# Fitting a nanobody to an addiction module antitoxin

How do you cover a greasy patch of protein when charged groups are mixed in with it? That was the problem posed by this site on an addiction module antitoxin from the Bacteroidota/Chlorobiota group. Its helices present isoleucine, leucine and phenylalanine among lysines and a glutamate, next to a strand with backbone groups available for hydrogen bonding. A binder has to bury the nonpolar surface while leaving the polar groups either water or a partner.

Target sequence, possibly one domain of the protein: MSYTVIIVKSAKKQIIKLPAFAIKEIFKKLIELETTPFPHGYKKLSGFENLYRVRVGQYRIIYYVDNNILIITVVKIGHRKDVYRL

Starting nanobody: QVQLQESGGGLVQPGGSLRLSCAASGFTLSDSVMSWVRQAPGEGREWVSTISIDSGGKYYADSVKGRFTIARDNVKNTLYLLMDSLKSDDTAVYYCARLSLDPTVRIYWGQGTQVTVSS

In silico complex, binder last:
Amino acid sequence: MSYTVIIVKSAKKQIIKLPAFAIKEIFKKLIELETTPFPHGYKKLSGFENLYRVRVGQYRIIYYVDNNILIITVVKIGHRKDVYRL
Amino acid sequence: QVQLQESGGGLVQPGGSLRLSCAASGFTLSDSVMSWVRQAPGEGREWVSTISIDSGGKYYADSVKGRFTIARDNVKNTLYLLMDSLKSDDTAVYYCARLSLDPTVRIYWGQGTQVTVSS
Repeated sequence: MSYTVIIVKSAKKQIIKLPAFAIKEIFKKLIELETTPFPHGYKKLSGFENLYRVRVGQYRIIYYVDNNILIITVVKIGHRKDVYRL
Repeated sequence: QVQLQESGGGLVQPGGSLRLSCAASGFTLSDSVMSWVRQAPGEGREWVSTISIDSGGKYYADSVKGRFTIARDNVKNTLYLLMDSLKSDDTAVYYCARLSLDPTVRIYWGQGTQVTVSS
């Protein structure tokens, strides 16, 4: 069973500013999420329905999972010290 | 419309070489981050290699380092994976994948090409 990962405009802006090494690591994680939406080390964010976080080095990906339509929506990507500020 | 078409797979003996191609249409290949990903029967997808937008960043899984080379030809709009010193563990369907950054960020996949390394 496979999910489709989509990324909202604000998270896109965060990706394009990252160095190539970080974008590669994020690409690897997005590939994994399409088949394994809850990979090792994921965390459900309390207070939100179906909102999760995974780690990619010093970065975090915050994403929503819709199991009815098999879509994962990435809503934020940022450095661990900045990602929760918004 | 974005399309990715892999080719160049086949049956090869251990120690042999293959060149995989991924012909891209509907987008400019040099404007995207591109990856090769493989899947062996009954296993999950395994990341193989990634090439950055400017080709300055080429990255490889530890299992293929020193044996595989990712490259792109911007004139032909084609991505390559040059595979040397092939082993039975390299047997898989190989997919090229595009991380689109415009207009919507998502992953686009090709149909795959079979590589079989068998003695």

Residues are numbered sequentially along each chain, not by an antibody scheme. All structures were computed, and each change in binding reflects a model's assessment of that variant's interface, not a measurement. Each round mutated the running best, initially the starting nanobody.

## Round 1: S35L and I107R

Ser35 in CDR1 rested against the target's Phe27, while Ile107 in CDR3 touched target residues Phe27, Leu30, Ile31 and Glu34. Mutating both was predicted to weaken binding greatly, and the starting design was retained.

The variant had no reliable bound arrangement. Arginine could in principle pair with Glu34, but its charge probably suited the otherwise nonpolar patch poorly. Crowding by the new leucine may also have contributed.

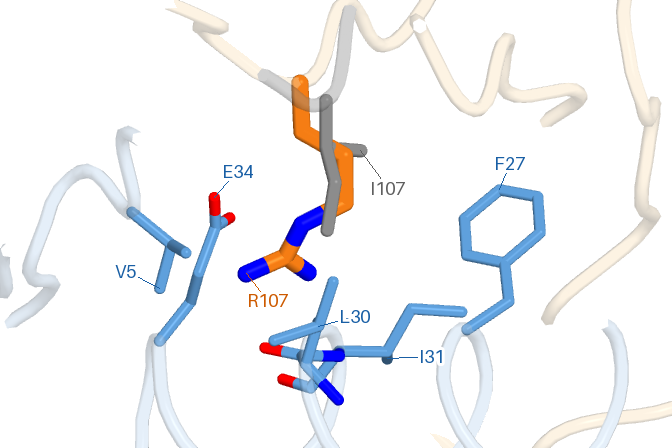
I107R laid onto the earlier design's pose, with the old side chain gray, the new one orange, and target residues Val5, Phe27, Leu30, Ile31 and Glu34 blue. These views use one predicted model apiece and draw its polar contacts as dashes; the text goes by what most predictions agree on, which may be fewer bonds.

## Round 2: T50Y

Thr50 in CDR2 lay against the target's Lys24. The tyrosine variant scored far below the running best and was dropped.

It could not be placed on the target with confidence. A plausible explanation is that a space suited to threonine could not hold an aromatic ring.

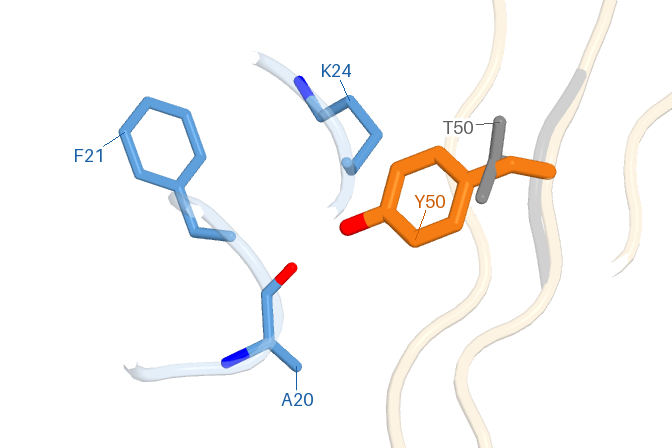
T50Y overlaid on the earlier pose, near target residues Ala20, Phe21 and Lys24.

## Round 3: Y59H and D102S

Tyr59 in CDR2 contacted the target's Ala20, Phe21 and Lys24 and hydrogen-bonded to the Phe21 backbone. Asp102 in CDR3 formed a salt bridge with the target's Lys12. Together, the mutations were predicted to be highly deleterious, and neither was kept.

No dependable complex emerged. Histidine has less reach than tyrosine and serine lacks aspartate's charge, so either mutation could have removed a useful interaction.

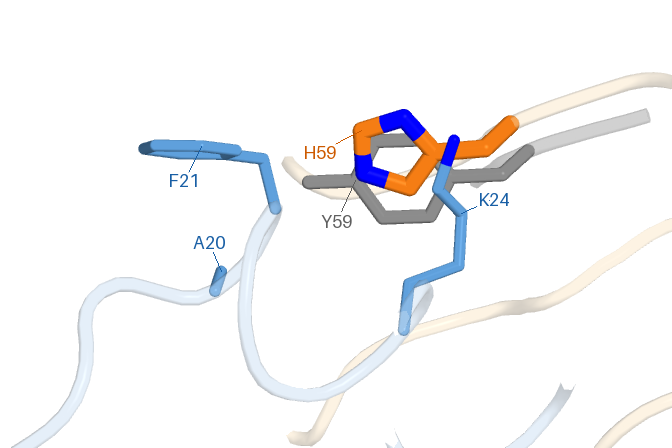
Y59H beside target residues Ala20, Phe21 and Lys24.

## Round 4: D102E and I107M

These mutations altered the binder's salt bridge partner for target Lys12 and the isoleucine covering target Phe27, Leu30, Ile31 and Glu34. The variant was expected to be a much weaker binder and was discarded.

Its placement was uncertain, although both mutations preserved chemical class. Glutamate is longer than aspartate, and methionine is more flexible than branched isoleucine, suggesting that shape mattered at one or both positions.

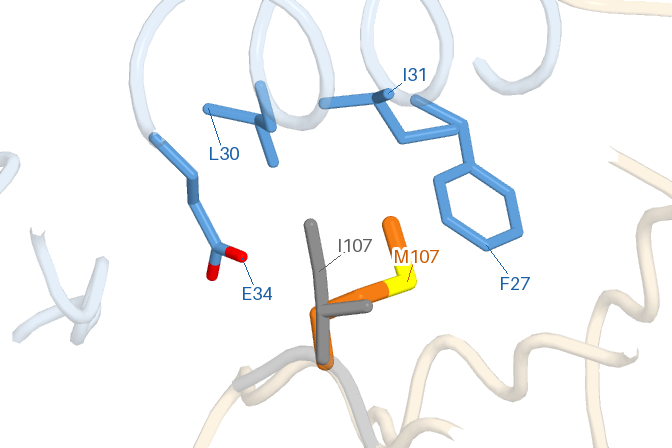
I107M superimposed on the earlier pose, with target residues Phe27, Leu30, Ile31 and Glu34.

## Round 5: V105A

Val105 in CDR3 made a backbone-to-backbone hydrogen bond with Ile7 on the target's strand, and touched both Ile7 and Lys12. Alanine was predicted to strengthen binding, and this variant became the running best.

Ala105 preserved those contacts, while the binder's framework residue Val37 gained one with the target's Ile31. A backbone bond does not require valine's extra methyl groups, and trimming them may have let the nanobody settle more comfortably.

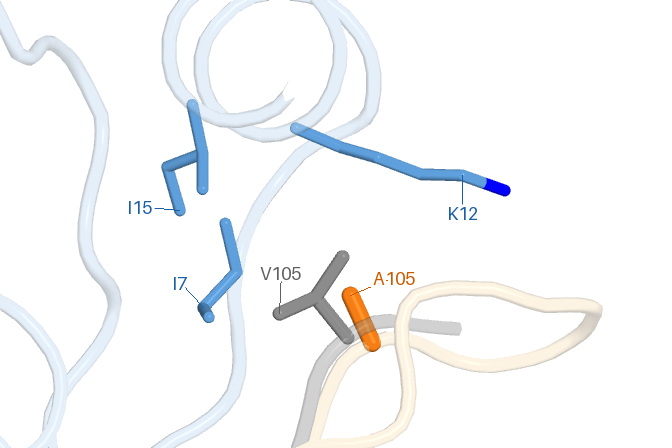
V105A with target residues Ile7, Lys12 and Ile15.

## Round 6: S35N and Y59S

In the running best, the binder's Ser35 touched target Phe27, and its Tyr59 lay against target Phe21 and Lys24. The double mutant scored far below that design and was set aside.

There was no trustworthy complex to inspect. Serine presumably gave up the ring's packing surface, while asparagine may have pushed a polar amide against Phe27.

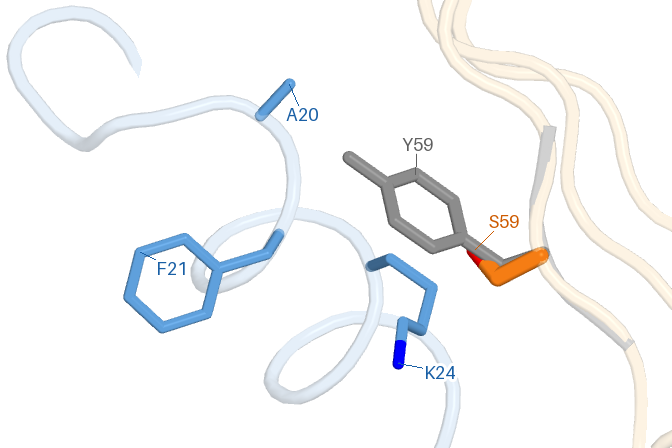
Y59S laid onto the earlier pose, beside target residues Ala20, Phe21 and Lys24.

## Round 7: I53R and P103Y

Ile53 in CDR2 had no consistent target contact, and Pro103 in CDR3 only grazed the target's Lys12. This pair was predicted to be strongly beneficial, and both mutations joined V105A in the running best.

Arg53 just reached target Ile16, and Tyr103 still only brushed Lys12. The binder also lost Val37's contact with target Ile31 and a backbone hydrogen bond from Leu101 to Lys12. These contacts did not explain so large a gain.

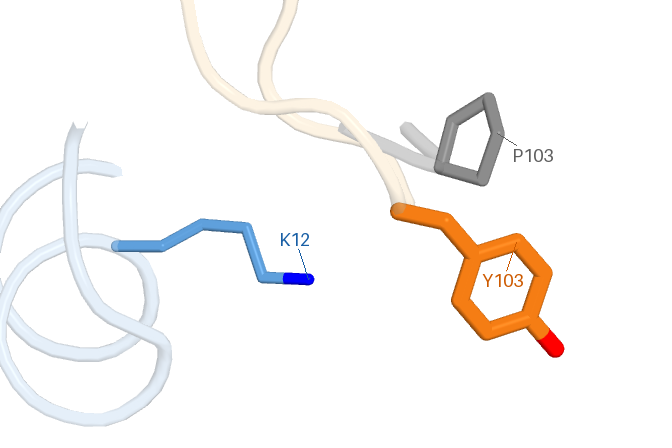
P103Y next to the target's Lys12.

## Round 8: G57P and T104D

Neither Gly57 in CDR2 nor Thr104 in CDR3 engaged the target steadily. Their replacements were predicted to be advantageous, and both were carried forward.

Pro57 now sat against the target's Ala20, whereas Asp104 found no lasting partner. Proline adds nonpolar surface and restricts the backbone, which may have steadied CDR2. Aspartate might have complemented the lysine-rich target from a distance, so the credit could not be assigned.

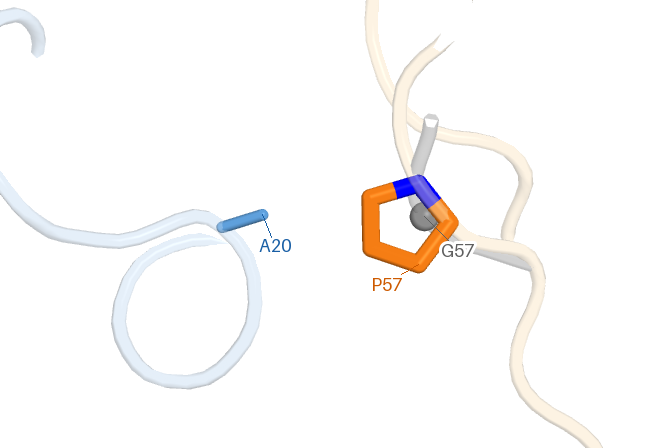
G57P next to the target's Ala20.

## Round 9: Y103D

The binder's Tyr103 made only glancing contact with target Lys12. Aspartate here was predicted to be neutral, so the running best kept tyrosine.

Asp103 did form a salt bridge with Lys12. Ion pairs at a protein surface often return little more than the cost of displacing their water, which may explain the absence of a gain.

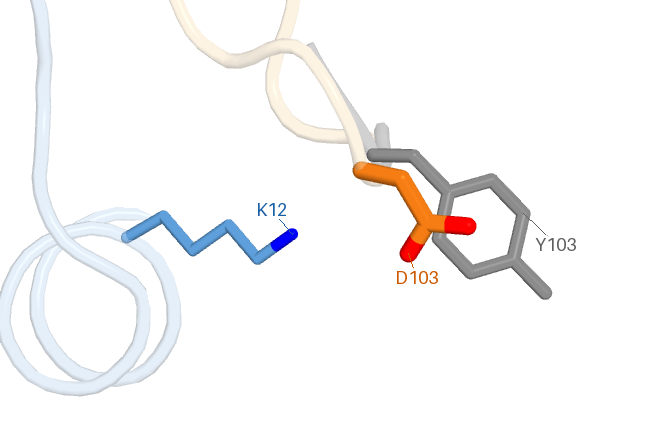
Y103D with the target's Lys12.

## Round 10: Y103K

The same tyrosine, at the fringe of target Lys12, next became lysine. The mutation was predicted to be tolerated but offered no advantage and was not adopted.

Lys103 scarcely met Lys12, and the binder's Ile107 lost contact with target Glu34. Since aromatic, acidic and basic residues fared alike, round 7's gain probably did not depend on tyrosine specifically. Arg53 or the removal of proline remained possible causes.

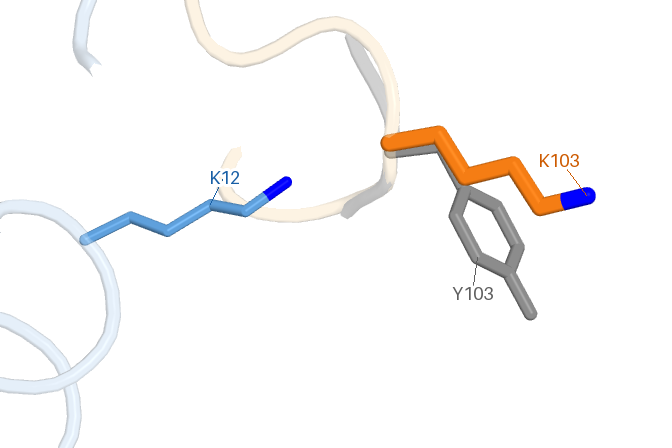
Y103K with the target's Lys12.

## Round 11: Y59T and L101F

The binder's Tyr59 covered target Ala20, Phe21 and Lys24 and bonded to the Phe21 backbone. Leu101 in CDR3 nestled against target Lys12, Ile15 and Ile16. Replacing both was predicted to weaken binding sharply, leaving the running best unchanged.

Thr59 retained only the Lys24 contact. Phe101 kept leucine's partners and added a backbone hydrogen bond to Lys12. The visible losses pointed toward position 59, although a cost from the bulkier phenylalanine could not be excluded.

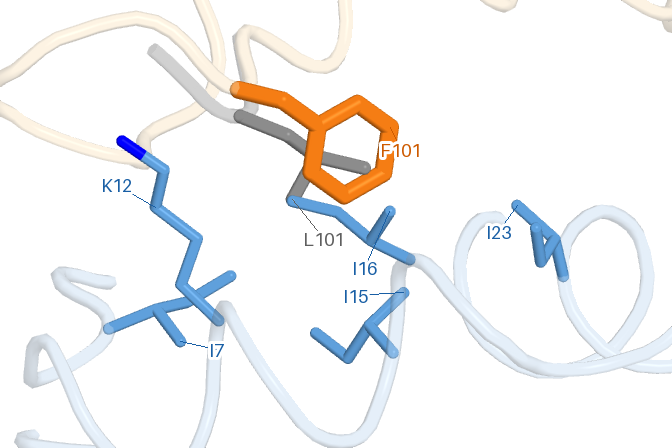
L101F among target residues Ile7, Lys12, Ile15, Ile16 and Ile23.

## Round 12: L99D

Leu99 in CDR3 leaned on the target's Phe27. Aspartate was predicted to be severely damaging, and leucine stayed.

No convincing binding geometry was found. The two side chains branch similarly, but burying a carboxylate against a phenyl ring likely cost hydration without supplying a compensating partner.

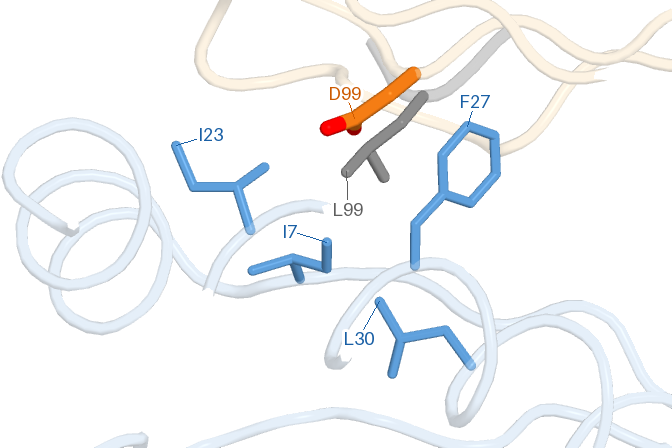
L99D overlaid on the earlier pose, with target residues Ile7, Ile23, Phe27 and Leu30.

## Round 13: S35Y and R98F

The binder's Ser35 contacted target Phe27, which Arg98 in CDR3 only skimmed. With both made aromatic, the variant scored far below the running best and was dropped.

Tyr35 still touched Phe27, while Phe98 had no stable target contact. On the binder, Val33 and Ala97 lost Phe27 as Val37 gained it. Arg53 lost a hydrogen bond it had been making to the target's Ile16 backbone, and Leu101 regained its backbone bond to target Lys12. Added bulk may have disturbed the fit around Phe27.

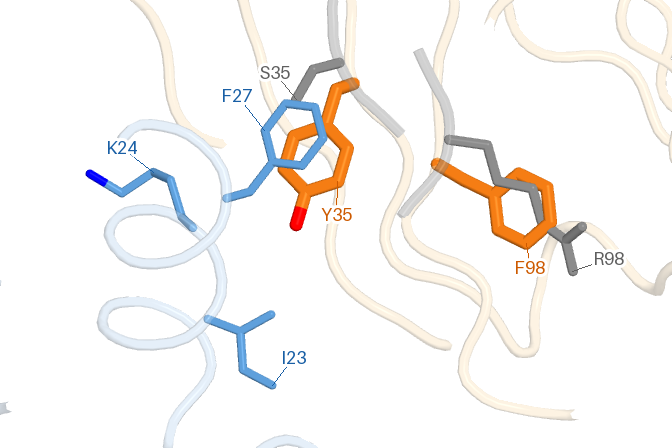
S35Y and R98F near target residues Ile23, Lys24 and Phe27.

## Round 14: S30Y and D54G

Ser30 in CDR1 and Asp54 in CDR2 both lacked persistent target contacts. The variant scored about level with the running best, which was retained.

Neither Tyr30 nor Gly54 engaged the target, so these positions probably lay too far from it for the mutations to matter much.

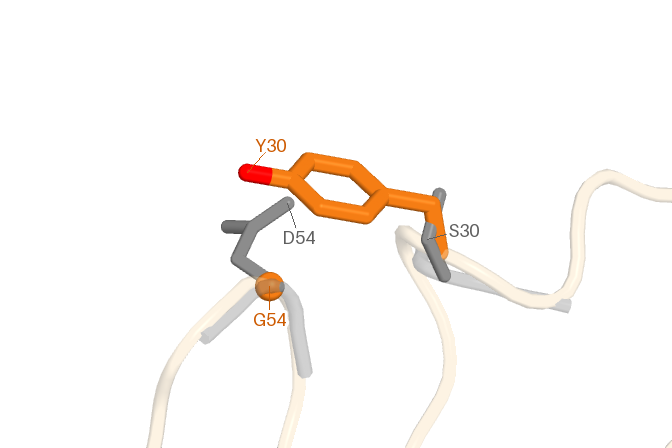
S30Y and D54G, with no target residue close enough to be drawn.

## Round 15: Y59S

This mutation changed only the binder's Tyr59, which spanned target Ala20, Phe21 and Lys24 and hydrogen-bonded to the Phe21 backbone. The variant was expected to be a weaker binder and was not kept.

Like threonine in round 11, Ser59 touched only Lys24, supporting the inference that tyrosine's ring and reach were useful. The drop was milder than in round 6, but that variant also carried S35N and came from an earlier design.

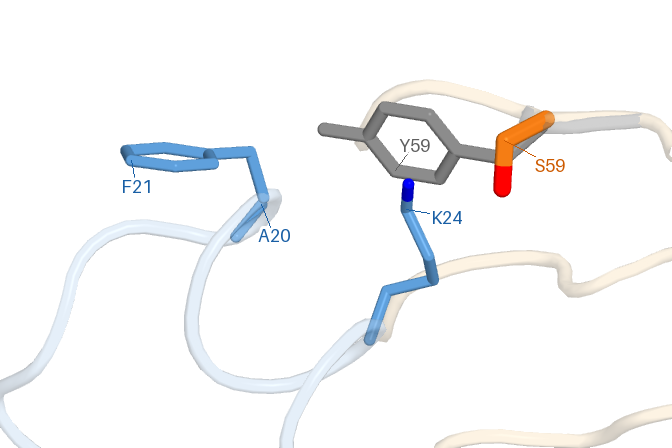
Y59S with target residues Ala20, Phe21 and Lys24.

## Round 16: P57Y and L101Y

The binder's Pro57 met target Ala20, and its Leu101 contacted target Lys12, Ile15 and Ile16. Tyrosines at both positions were predicted to be strongly deleterious, so the running best stood.

The modelled complex was too uncertain to interpret. Losing proline may have loosened CDR2, or a large ring bearing a hydroxyl may have fitted poorly in leucine's place.

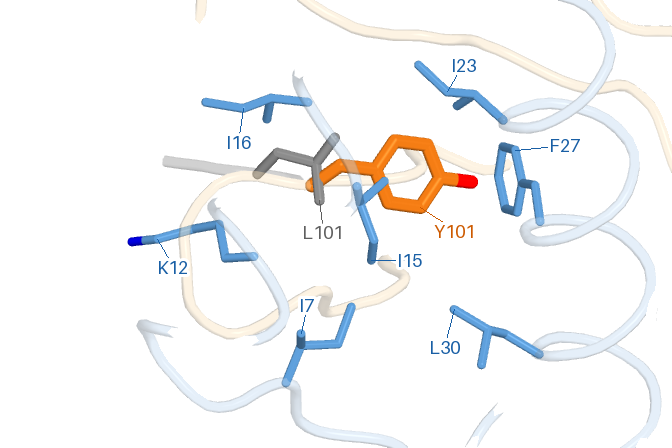
L101Y laid onto the earlier pose, among target residues including Ile7, Lys12, Ile15, Ile16 and Ile23.

## Round 17: A97D

Ala97, at the base of CDR3, lay against the target's Phe27. Aspartate was predicted to weaken binding drastically and was not carried forward.

The nanobody no longer had a well-defined position on the target. As in round 12, the likely problem was a buried charge beside Phe27, here compounded by extra size.

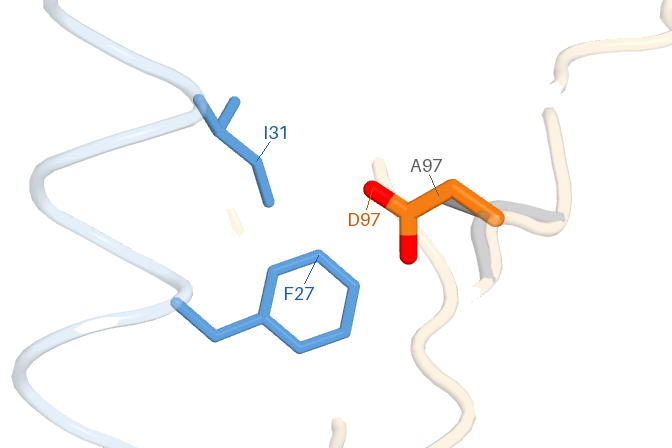
A97D superimposed on the earlier pose, with target residues Phe27 and Ile31.

## Round 18: L101Y and A105W

The binder's Leu101 touched target Lys12, Ile15 and Ile16, while its Ala105 contacted target Ile7 and Lys12 and shared a backbone hydrogen bond with Ile7. The double mutant was expected to be a far weaker binder and was discarded.

Trp105 kept alanine's contacts and spread onto Ile15 and Ile16, while Tyr101 retained only Ile16. The binder's Arg53 also lost its bond to the Ile16 backbone. The two rings may have competed for the surface that leucine had covered.

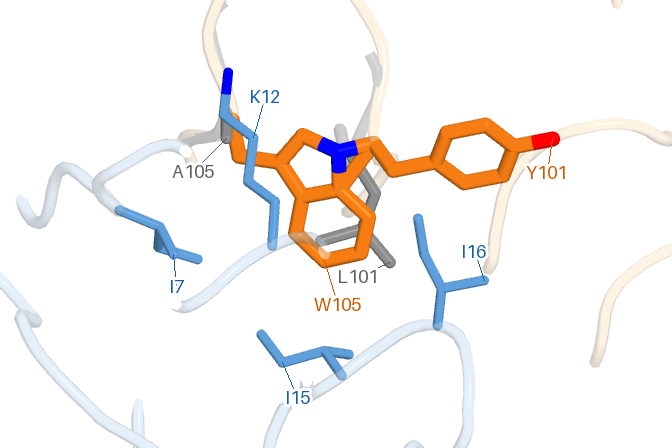
A105W and L101Y with target residues Ile7, Lys12, Ile15 and Ile16.

## The final design and what this target wants

The overall best was the round 8 design, carrying I53R, G57P, P103Y, T104D and V105A. Its interface was modelled with confidence, and it was expected to be a much stronger binder than the starting nanobody.

Final sequence: QVQLQESGGGLVQPGGSLRLSCAASGFTLSDSVMSWVRQAPGEGREWVSTISRDSGPKYYADSVKGRFTIARDNVKNTLYLLMDSLKSDDTAVYYCARLSLDYDARIYWGQGTQVTVSS

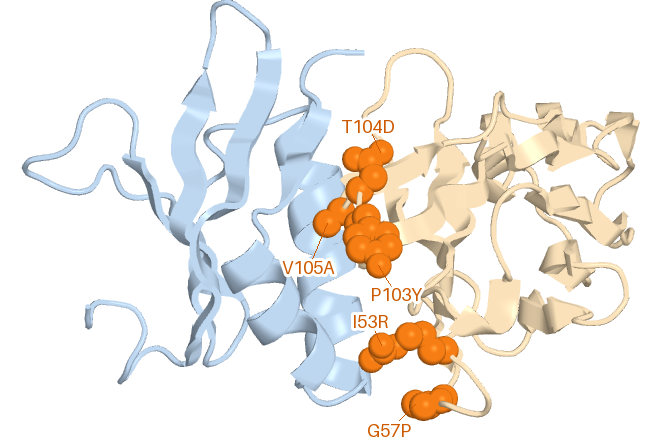
The whole final complex, with the target pale blue, the binder pale orange, and side chains that differ from the start as orange spheres.

The predictions favored a snug, uncharged surface around the target's Phe27, supplied by binder residues Val33, Ser35, Ala97, Leu99 and Ile107. Framework residues, never mutated, extended it: Trp47 lay along target Lys24 and Lys28, Val37 and Trp109 met target Ile31, and Trp109 hydrogen-bonded to target Glu34.

In CDR2, the predictions favored tyrosine at 59 for its packing and its reach to the target's Phe21 backbone. Arg53 and Pro57 added contacts with target Ile16 and Ala20, though neither was tested alone. In CDR3, they favored a small residue at 105, with its backbone paired to target Ile7, and every variant replacing Leu101 with an aromatic scored far lower, although each carried a second mutation. Binder position 103 accepted varied chemistry, and a salt bridge there brought no predicted benefit.

The clearest things to avoid in the binder, judging from single mutations, were negative charge at 97 or 99, a bulky ring at 50, and a short side chain at 59. Paired mutations also argued, less decisively, against enlarging Ser35 or replacing Asp102 or Ile107.